# Minibinder designs against the anti-sigma F factor antagonist

The target is the anti-sigma F factor antagonist from Syntrophomonadaceae.

Target sequence: MRLDMRVIKDTLMVKIDGDVDMLVAEQLRQEIDRVIRVKNIKNLILDMEGVTFMDSAGLGVVLGRYKKIAATGGNMYIVRAKPVVKNILELSGVNKLVTVCATEKEIINL

Starting binder sequence: SEEVDMIAEAEGKAYVFEVEAKNKSVKELEKELVDKFKEFVKENGLKLDKKYPFTLLLPNGKLVKGTVEN

Computed backbone of the complex, before any changes:
Amino acid sequence: MRLDMRVIKDTLMVKIDGDVDMLVAEQLRQEIDRVIRVKNIKNLILDMEGVTFMDSAGLGVVLGRYKKIAATGGNMYIVRAKPVVKNILELSGVNKLVTVCATEKEIINL
Amino acid sequence: SEEVDMIAEAEGKAYVFEVEAKNKSVKELEKELVDKFKEFVKENGLKLDKKYPFTLLLPNGKLVKGTVEN
């Protein structure tokens, strides 16, 4: 799994390349949480163009970041999710908590 | 250190609940999470006589779907 991170003001964009599953869940969690704390991030965007598989461990990381961001009044988004990822987000109900957009251009006030 | 999340739906909205997974069966985890959801329903003036769909996110990578009901 490879991560590319960019910070613009209080928004963190994380581009994920690879599967988001139980093998990488803890690493993904720790790397995102470190940047959120160090950079005082309020908004989180996960770019999932490079993600072709996600299981419940991966969904748990997404939910954990959602809870952390929501607790400070911030917003969380998933962009560029492929159909298989959109399906798991819908099946789990995560898409009703985390806003799913085609691209970050659809996110108001970034 | 390990947590199990439940996503439950009520009145068109989704809510998330969590419990510690250590030394608990799936049945025990479900019961604890369902009990948390029932308390939330009562505190927010929702009716418990409705059926509420939920999804558990298990540590083994699997999803378990169910319904909270009387």
């Amino acid at each position: 799994m490879r991560l590319d991170m960019r910070v613009i003001k209080d928004t963190l964009m994380v581009k994920i390349d690879g599967d988001v599953d139980m093998l990488v869940a803890e690493q993904l969690r720790q790397e995102i949480d470190r940047v959120i704390r160090v950079k005082n991030i309020k908004n989180l965007i996960l770019d999932m163009e490079g993600v072709t598989f996600m299981d419940s461990a991966g969904l748990g990381v997404v939910l954990g970041r959602y809870k952390k961001i929501a607790a400070t009044g911030g917003n969380m988004y998933i962009v560029r999710a492929k159909p298989v990822v959109k399906n798991i987000l819908e099946l789990s109900g995560v898409n009703k908590l985390v806003t799913v957009c085609a691209t970050e251009k659809e996110i108001i006030n970034l | 250190s390990e947590e199990v999340d439940m996503i439950a739906e009520a009145e068109g909205k989704a809510y998330v609940f969590e419990v510690e997974a250590k030394n608990k069966s799936v049945k025990e985890l479900e019961k604890e999470l369902v009990d948390k959801f029932k308390e939330f329903v009562k505190e927010n003036g929702l009716k418990l006589d409705k059926k509420y769909p939920f999804t558990l996110l298990l540590p083994n990578g699997k999803l378990v779907k169910g319904t909270v009901e009387n």

All structures and binding effects described here are computed, not measured.

## 1. Binder position 4

With alanine in place of Val4, the binder is predicted to bind about as tightly as the starting design, which remains the incumbent. Neither side chain makes steady contact with the target, and small packing gains elsewhere bring no clear advantage.

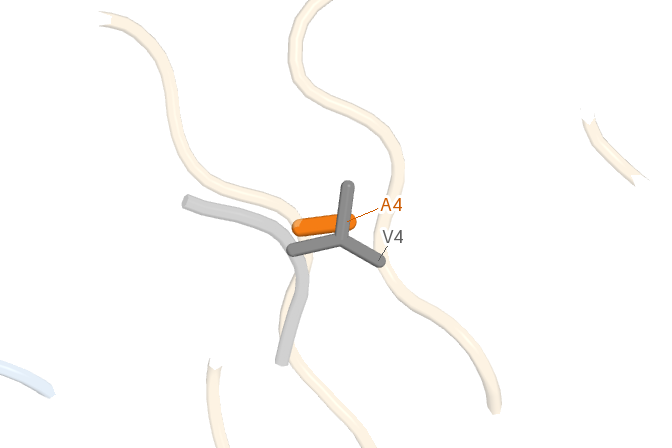
Alanine in place of Val4, with the old side chain gray and the new one orange; target residues, blue in these close-ups, are too distant to appear. Only one of the repeated predictions is pictured each time, with dashes for its possible hydrogen bonds; the discussion ignores those that don't recur across predictions.

## 2. Binder positions 5 and 62

Isoleucine in place of Asp5, with serine in place of Lys62, is predicted to destabilize the complex. In the incumbent, Asp5 rests on target Leu63 and forms a salt bridge with target Lys67, while the Lys62 backbone hydrogen-bonds to target Ser56. Isoleucine cannot form that salt bridge, but the variant has no reliable pose, so the cause is uncertain.

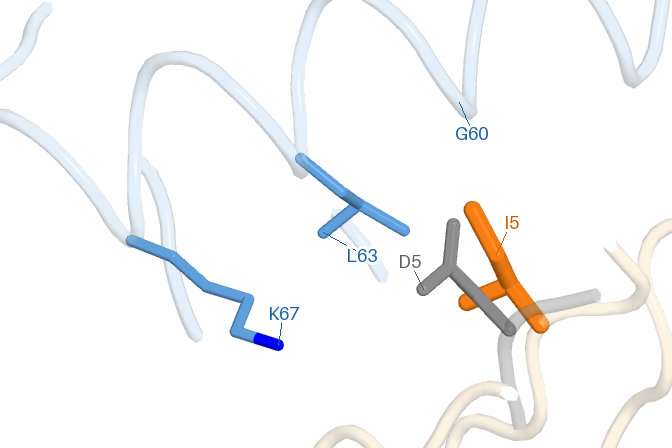
Isoleucine in place of Asp5, with target Gly60, Leu63 and Lys67.

## 3. Binder positions 2 and 5

Given glutamine in place of Glu2 and tyrosine in place of Asp5, the binder is expected to be a far tighter partner. Loop position 2 stays clear of the target. Tyr5 gives up the salt bridge but covers target Gly60, Leu63 and Gly64. Glycines leave a helix face exposed, which plausibly suits a flat ring. Binder Val16 also gains packing on target Tyr66 and Leu97. Both mutations carry forward into the new incumbent.

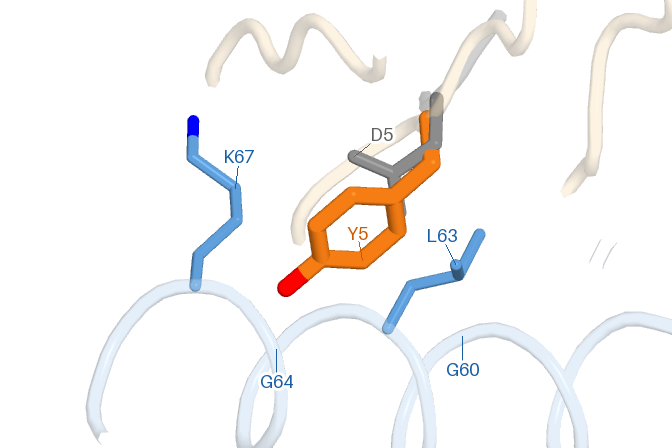
Tyrosine in place of Asp5, with target Gly60, Leu63, Gly64 and Lys67.

## 4. Binder positions 14 and 41

With proline in place of Ala14 and alanine in place of Val41, predicted binding is essentially unaltered. Proline packs on target Lys96 and Leu97 just as alanine does, and position 41, in the binder's helix, makes no lasting contact. Neither mutation is kept.

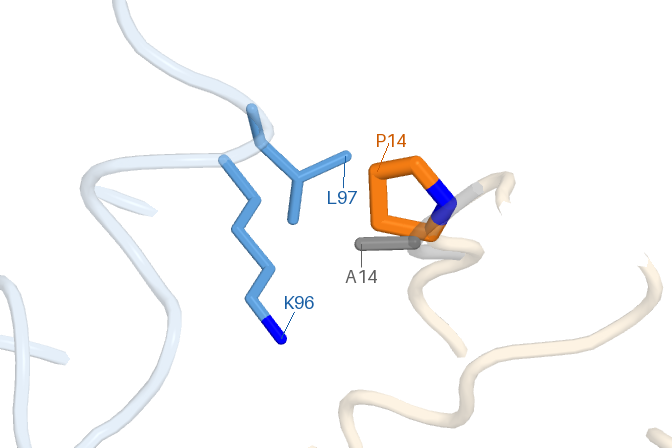
Proline in place of Ala14, with target Lys96 and Leu97.

## 5. Binder position 7

With serine in place of Ile7, predicted recognition of the target is far poorer than in the incumbent. Isoleucine, on the first strand, sits against a nonpolar patch of target Leu63, Gly93, Val94 and Leu97. Serine trades this packing for a hydrogen bond to the backbone of target Ser92, and binder Val16 loses touch with target Leu97. The polar bond apparently cannot replace the buried hydrophobic surface.

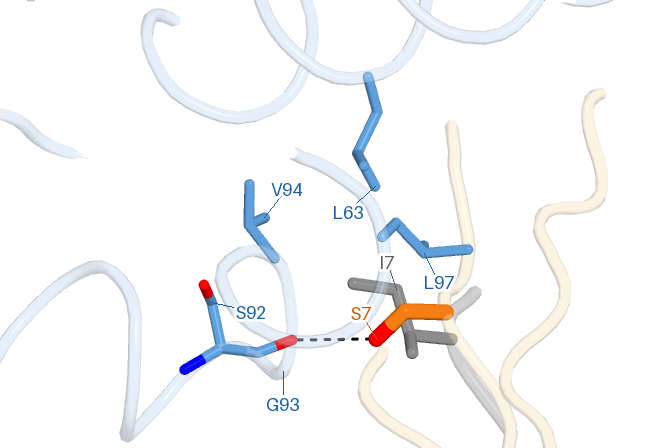
Serine in place of Ile7, with target Leu63, Ser92, Gly93, Val94 and Leu97.

## 6. Binder position 18

Asparagine in place of Glu18 is predicted to be roughly neutral for binding. Glutamate packs on target Lys67 and forms a salt bridge with it, whereas asparagine offers a hydrogen bond. The charge therefore seems dispensable, although the incumbent keeps Glu18.

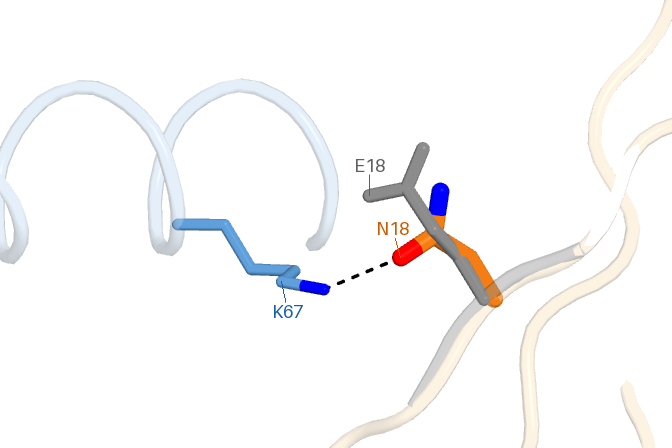
Asparagine in place of Glu18, with target Lys67.

## 7. Binder position 39

With lysine in place of Glu39, the binder is expected to hold the target about as tightly as the incumbent does. This charge reversal lies in the binder's helix, where neither residue steadily touches the target. It is not adopted.

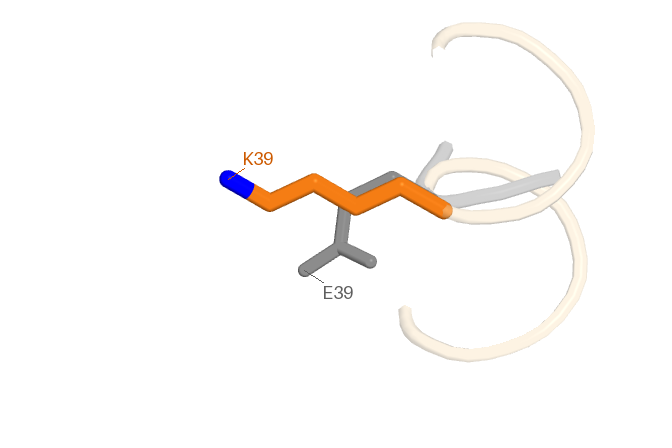
Lysine in place of Glu39, with no target residue near enough to draw.

## 8. Binder position 5

Leucine in place of Tyr5 is predicted to destabilize the complex greatly. Leucine still meets target Gly60 and Leu63 but no longer reaches Gly64. Hydrophobicity alone thus seems insufficient, and this single mutation supports a role for the broad ring in the gain of design 3.

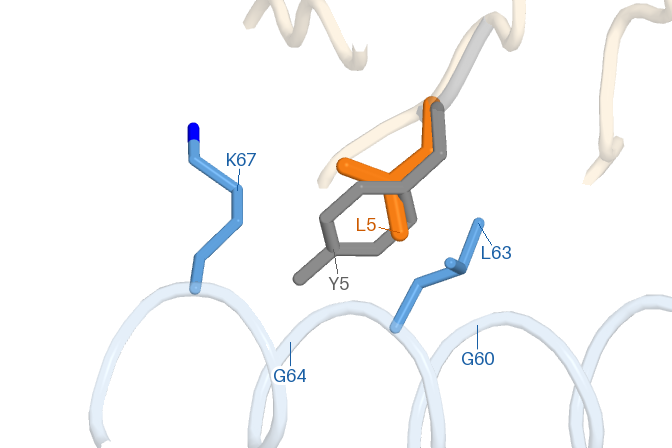
Leucine in place of Tyr5, with target Gly60, Leu63, Gly64 and Lys67.

## 9. Binder positions 16 and 61

Tyrosine in place of Val16 and lysine in place of Gly61 make the binder a far looser partner in the model. Tyr16 retains valine's contacts with target Tyr66, Lys67 and Leu97 but loses target Leu63. Lys61 reaches target Asp55 and still bonds to target Ser56, but without glycine's backbone-to-backbone hydrogen bond. Binder Tyr5, Glu18 and Leu57 also lose some packing. Either larger side chain could be unseating the sheet.

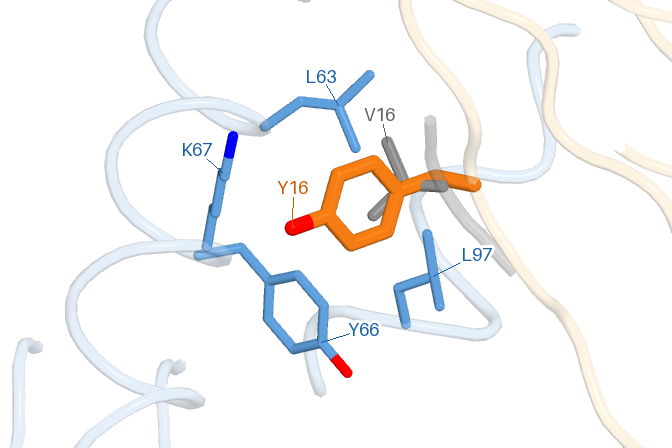
Tyrosine in place of Val16, with target Leu63, Tyr66, Lys67 and Leu97.

## 10. Binder positions 52 and 64

With glutamine in place of Tyr52 and leucine in place of Val64, predicted binding is enhanced. Neither strand position makes steady target contact before or after. Binder Glu9 even loses packing on target Lys96, as does binder Leu63 on target Ser56 and Leu91, so the contacts do not explain the gain. Both mutations enter the incumbent.

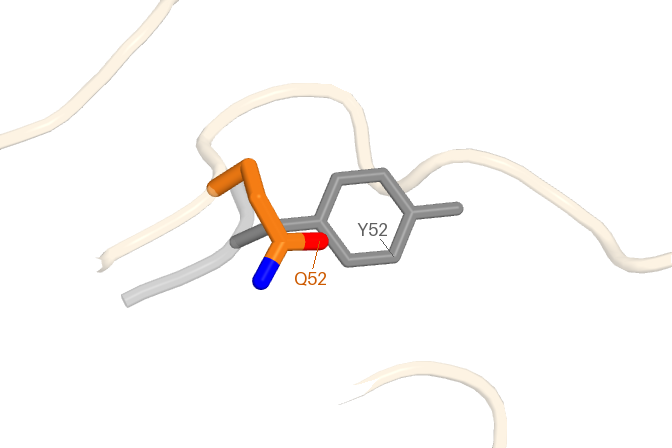
Glutamine in place of Tyr52, with no target residue near enough to draw.

## 11. Binder positions 55 and 63

With aspartate in place of Thr55 and alanine in place of Leu63, computed recognition of the target is much poorer. Both original residues pack on target Ser92. Adding a charge and removing nonpolar bulk could each disturb that region, but the variant's placement is too uncertain to tell.

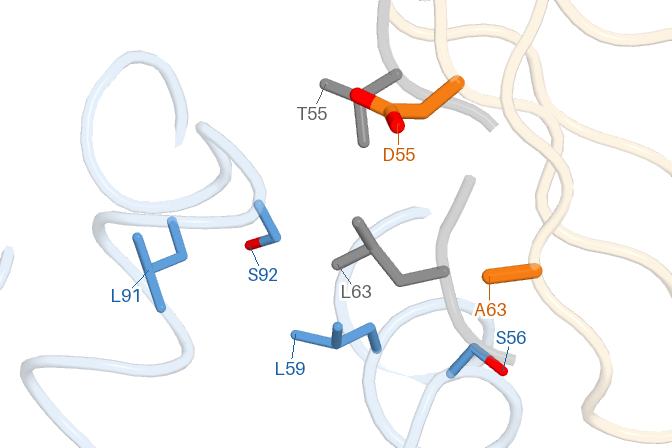
Aspartate in place of Thr55 and alanine in place of Leu63, with target Ser56, Leu59, Leu91 and Ser92.

## 12. Binder positions 18 and 61

Tyrosine in place of Glu18, with arginine in place of Gly61, is predicted to be highly detrimental to binding. Tyr18 replaces the salt bridge to target Lys67 with packing. Arg61 touches target Met22 and forms a salt bridge with target Asp55, yet the backbone-to-backbone bond with target Ser56 disappears, as in design 9. Binder Leu57 and Lys65 lose packing on target Leu63 and Leu91, respectively. The recurrence suggests that glycine matters, though neither design isolates it.

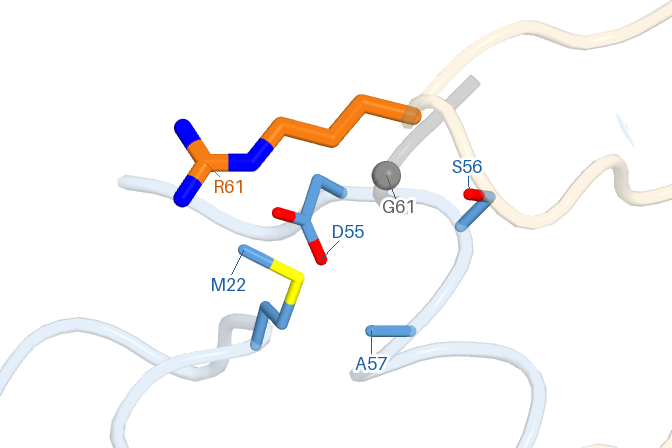
Arginine in place of Gly61, with target Met22, Asp55, Ser56 and Ala57.

## 13. Binder positions 5 and 63

With glutamate in place of Tyr5 and isoleucine in place of Leu63, the binder is predicted to bind far less tightly. Glu5 touches only target Leu63, leaving Gly60 and Gly64 uncovered. Ile63 shifts from target Ser92 to Ser56 and Leu59, and binder Val16 loses target Leu63. Given design 8, removal of the ring is a likely contributor.

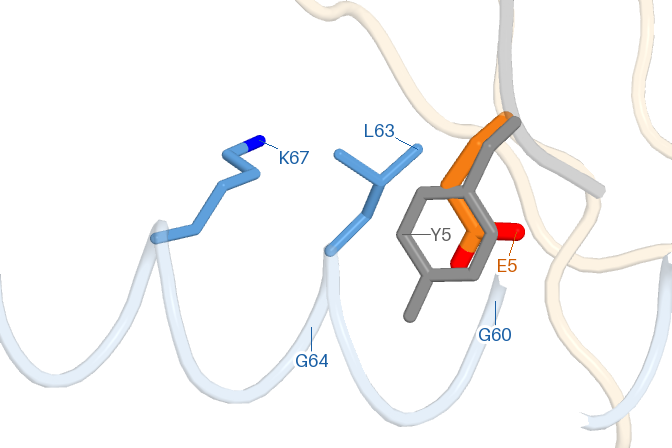
Glutamate in place of Tyr5, with target Gly60, Leu63, Gly64 and Lys67.

## 14. Binder positions 17 and 63

Arginine in place of both Phe17 and Leu63 severely destabilizes the modelled complex. Phe17 has no steady target contact and may support the binder's fold, while binder Leu63 packs on target Ser92. A charge could be disruptive at either site, but no dependable pose is available to distinguish them.

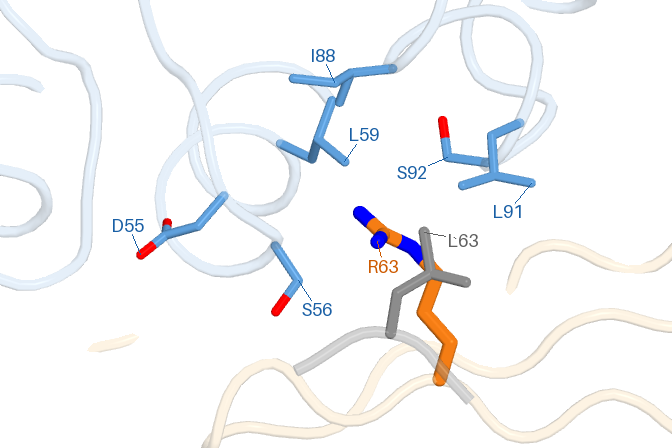
Arginine in place of Leu63, laid onto the incumbent's pose, with target Asp55, Ser56, Leu59, Ile88, Leu91 and Ser92.

## 15. Binder positions 7 and 58

With alanine in place of Ile7 and tryptophan in place of Leu58, the target is expected to find the binder a much looser partner. The variant cannot be placed with confidence. Alanine is probably too small for the patch that Ile7 fills, consistent with design 5. Tryptophan might also disturb the backbone hydrogen bond from binder position 58 to target Ser56.

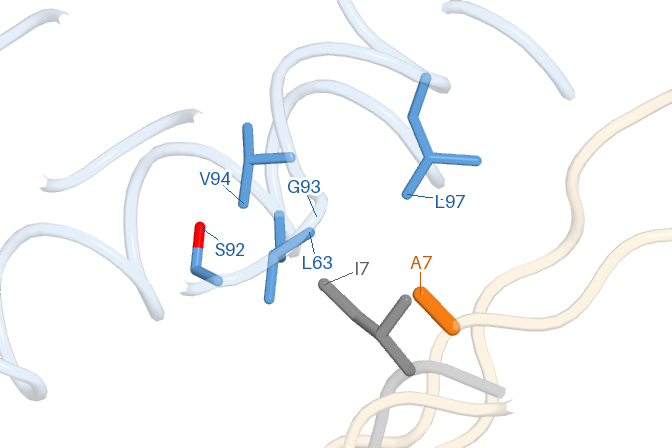
Alanine in place of Ile7, with target Leu63, Ser92, Gly93, Val94 and Leu97.

## 16. Binder positions 5 and 65

With arginine in place of Tyr5 and tyrosine in place of Lys65, predicted binding is sharply reduced, and the pose is unresolved. The pair removes both the ring over the target's glycines and a lysine that packs on target Leu91 and hydrogen-bonds to its backbone. Arginine might also be repelled by target Lys67, but the two mutations' effects cannot be separated.

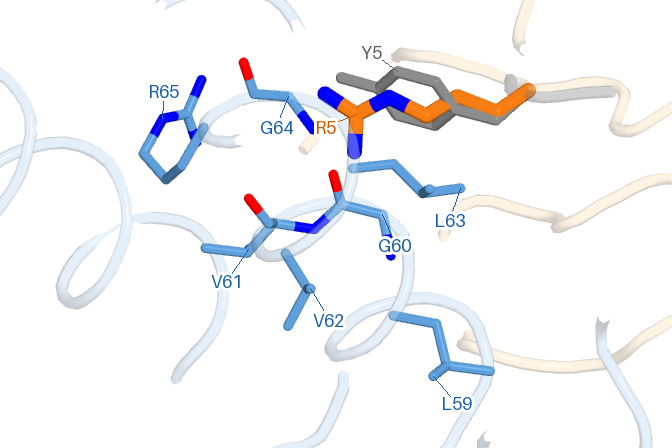
Arginine in place of Tyr5, laid onto the incumbent's pose, with the target helix from Leu59 to Arg65.

## 17. Binder position 16

With arginine in place of Val16, predicted recognition falls far below that of the incumbent. Valine, on the second strand, nestles among target Leu63, Tyr66, Lys67 and Leu97. No trustworthy pose emerges for the variant, but a long cation probably fits poorly in a largely nonpolar site beside a lysine.

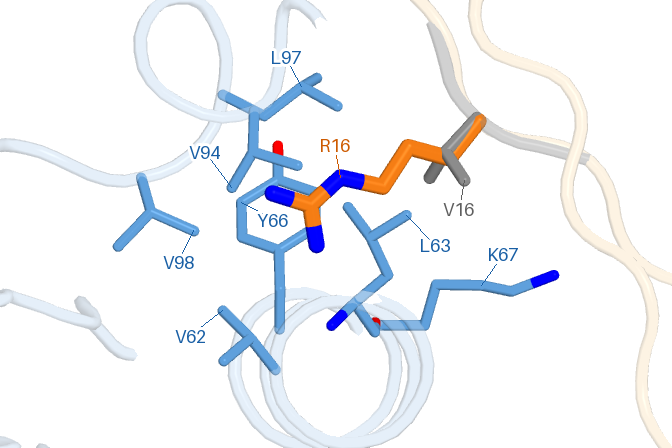
Arginine in place of Val16, laid onto the incumbent's pose, with nearby target residues including Leu63, Tyr66, Lys67 and Leu97.

## 18. Binder positions 16 and 63

Isoleucine in place of Val16, with tyrosine in place of Leu63, is predicted to be very harmful to binding. Ile16 keeps target Leu63 and Lys67 but loses Tyr66 and Leu97. Tyr63 keeps target Ser92 and adds Ser56 and Leu59. The site at position 16 may tolerate little extra bulk, although the tyrosine could also be responsible.

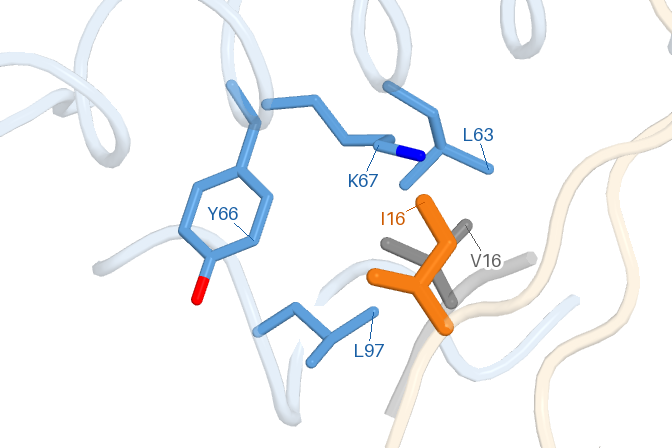
Isoleucine in place of Val16, with target Leu63, Tyr66, Lys67 and Leu97.

## 19. Binder position 57

With phenylalanine in place of Leu57, the binder is predicted to bind far more tightly. The ring, on the third strand, preserves leucine's contacts with target Ser56, Leu59 and Leu63 and extends to Ser92 and Val94, probably filling space that leucine leaves open. This evidently outweighs the loss of the binder's Glu18 salt bridge, Thr55 packing on target Ser92 and Lys65 packing on target Leu91. The mutation is kept.

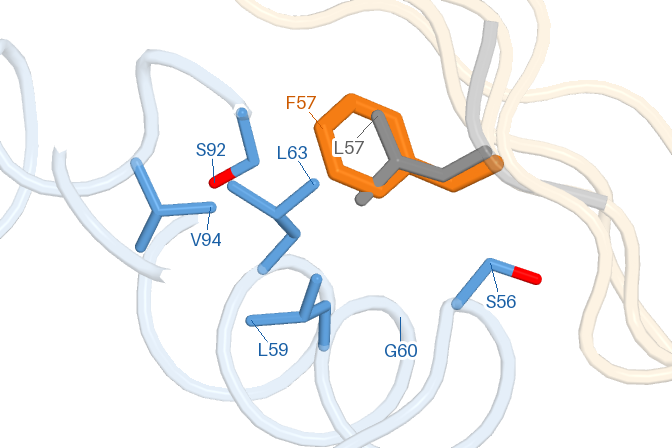
Phenylalanine in place of Leu57, with target Ser56, Leu59, Gly60, Leu63, Ser92 and Val94.

## The final design

Design 19 is the best overall, with a confidently modelled interface and far better predicted binding than the start. It carries Gln2, Tyr5, Gln52, Phe57 and Leu64.

Final binder sequence: SQEVYMIAEAEGKAYVFEVEAKNKSVKELEKELVDKFKEFVKENGLKLDKKQPFTLFLPNGKLLKGTVEN

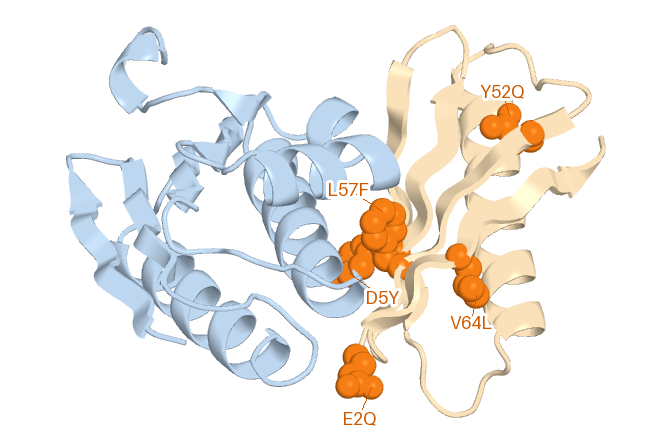
The whole final complex, with the target pale blue, the binder pale orange and side chains that differ from the start as orange spheres.

## What the target wants from a binder

The predictions favor a sheet whose nonpolar side chains fit closely around target Leu63. Binder position 5 calls for a flat ring, here tyrosine, over target Gly60 and Gly64. Position 7 needs a substantial hydrophobe such as isoleucine against target Val94 and Leu97. Position 16 does best with compact valine, and position 57 with phenylalanine spanning target Leu59 to Val94.

Binder residues 58, 61 and 62 make backbone hydrogen bonds to target Ser56. Keeping binder Gly61, Leu63 and Lys65 is prudent, although they were changed only alongside other mutations. Binder position 14 appears to accept proline, and position 18 asparagine.

The predictions disfavor shrinking positions 5 or 7, enlarging or charging position 16, and trading close packing or backbone bonds for a new polar side-chain contact.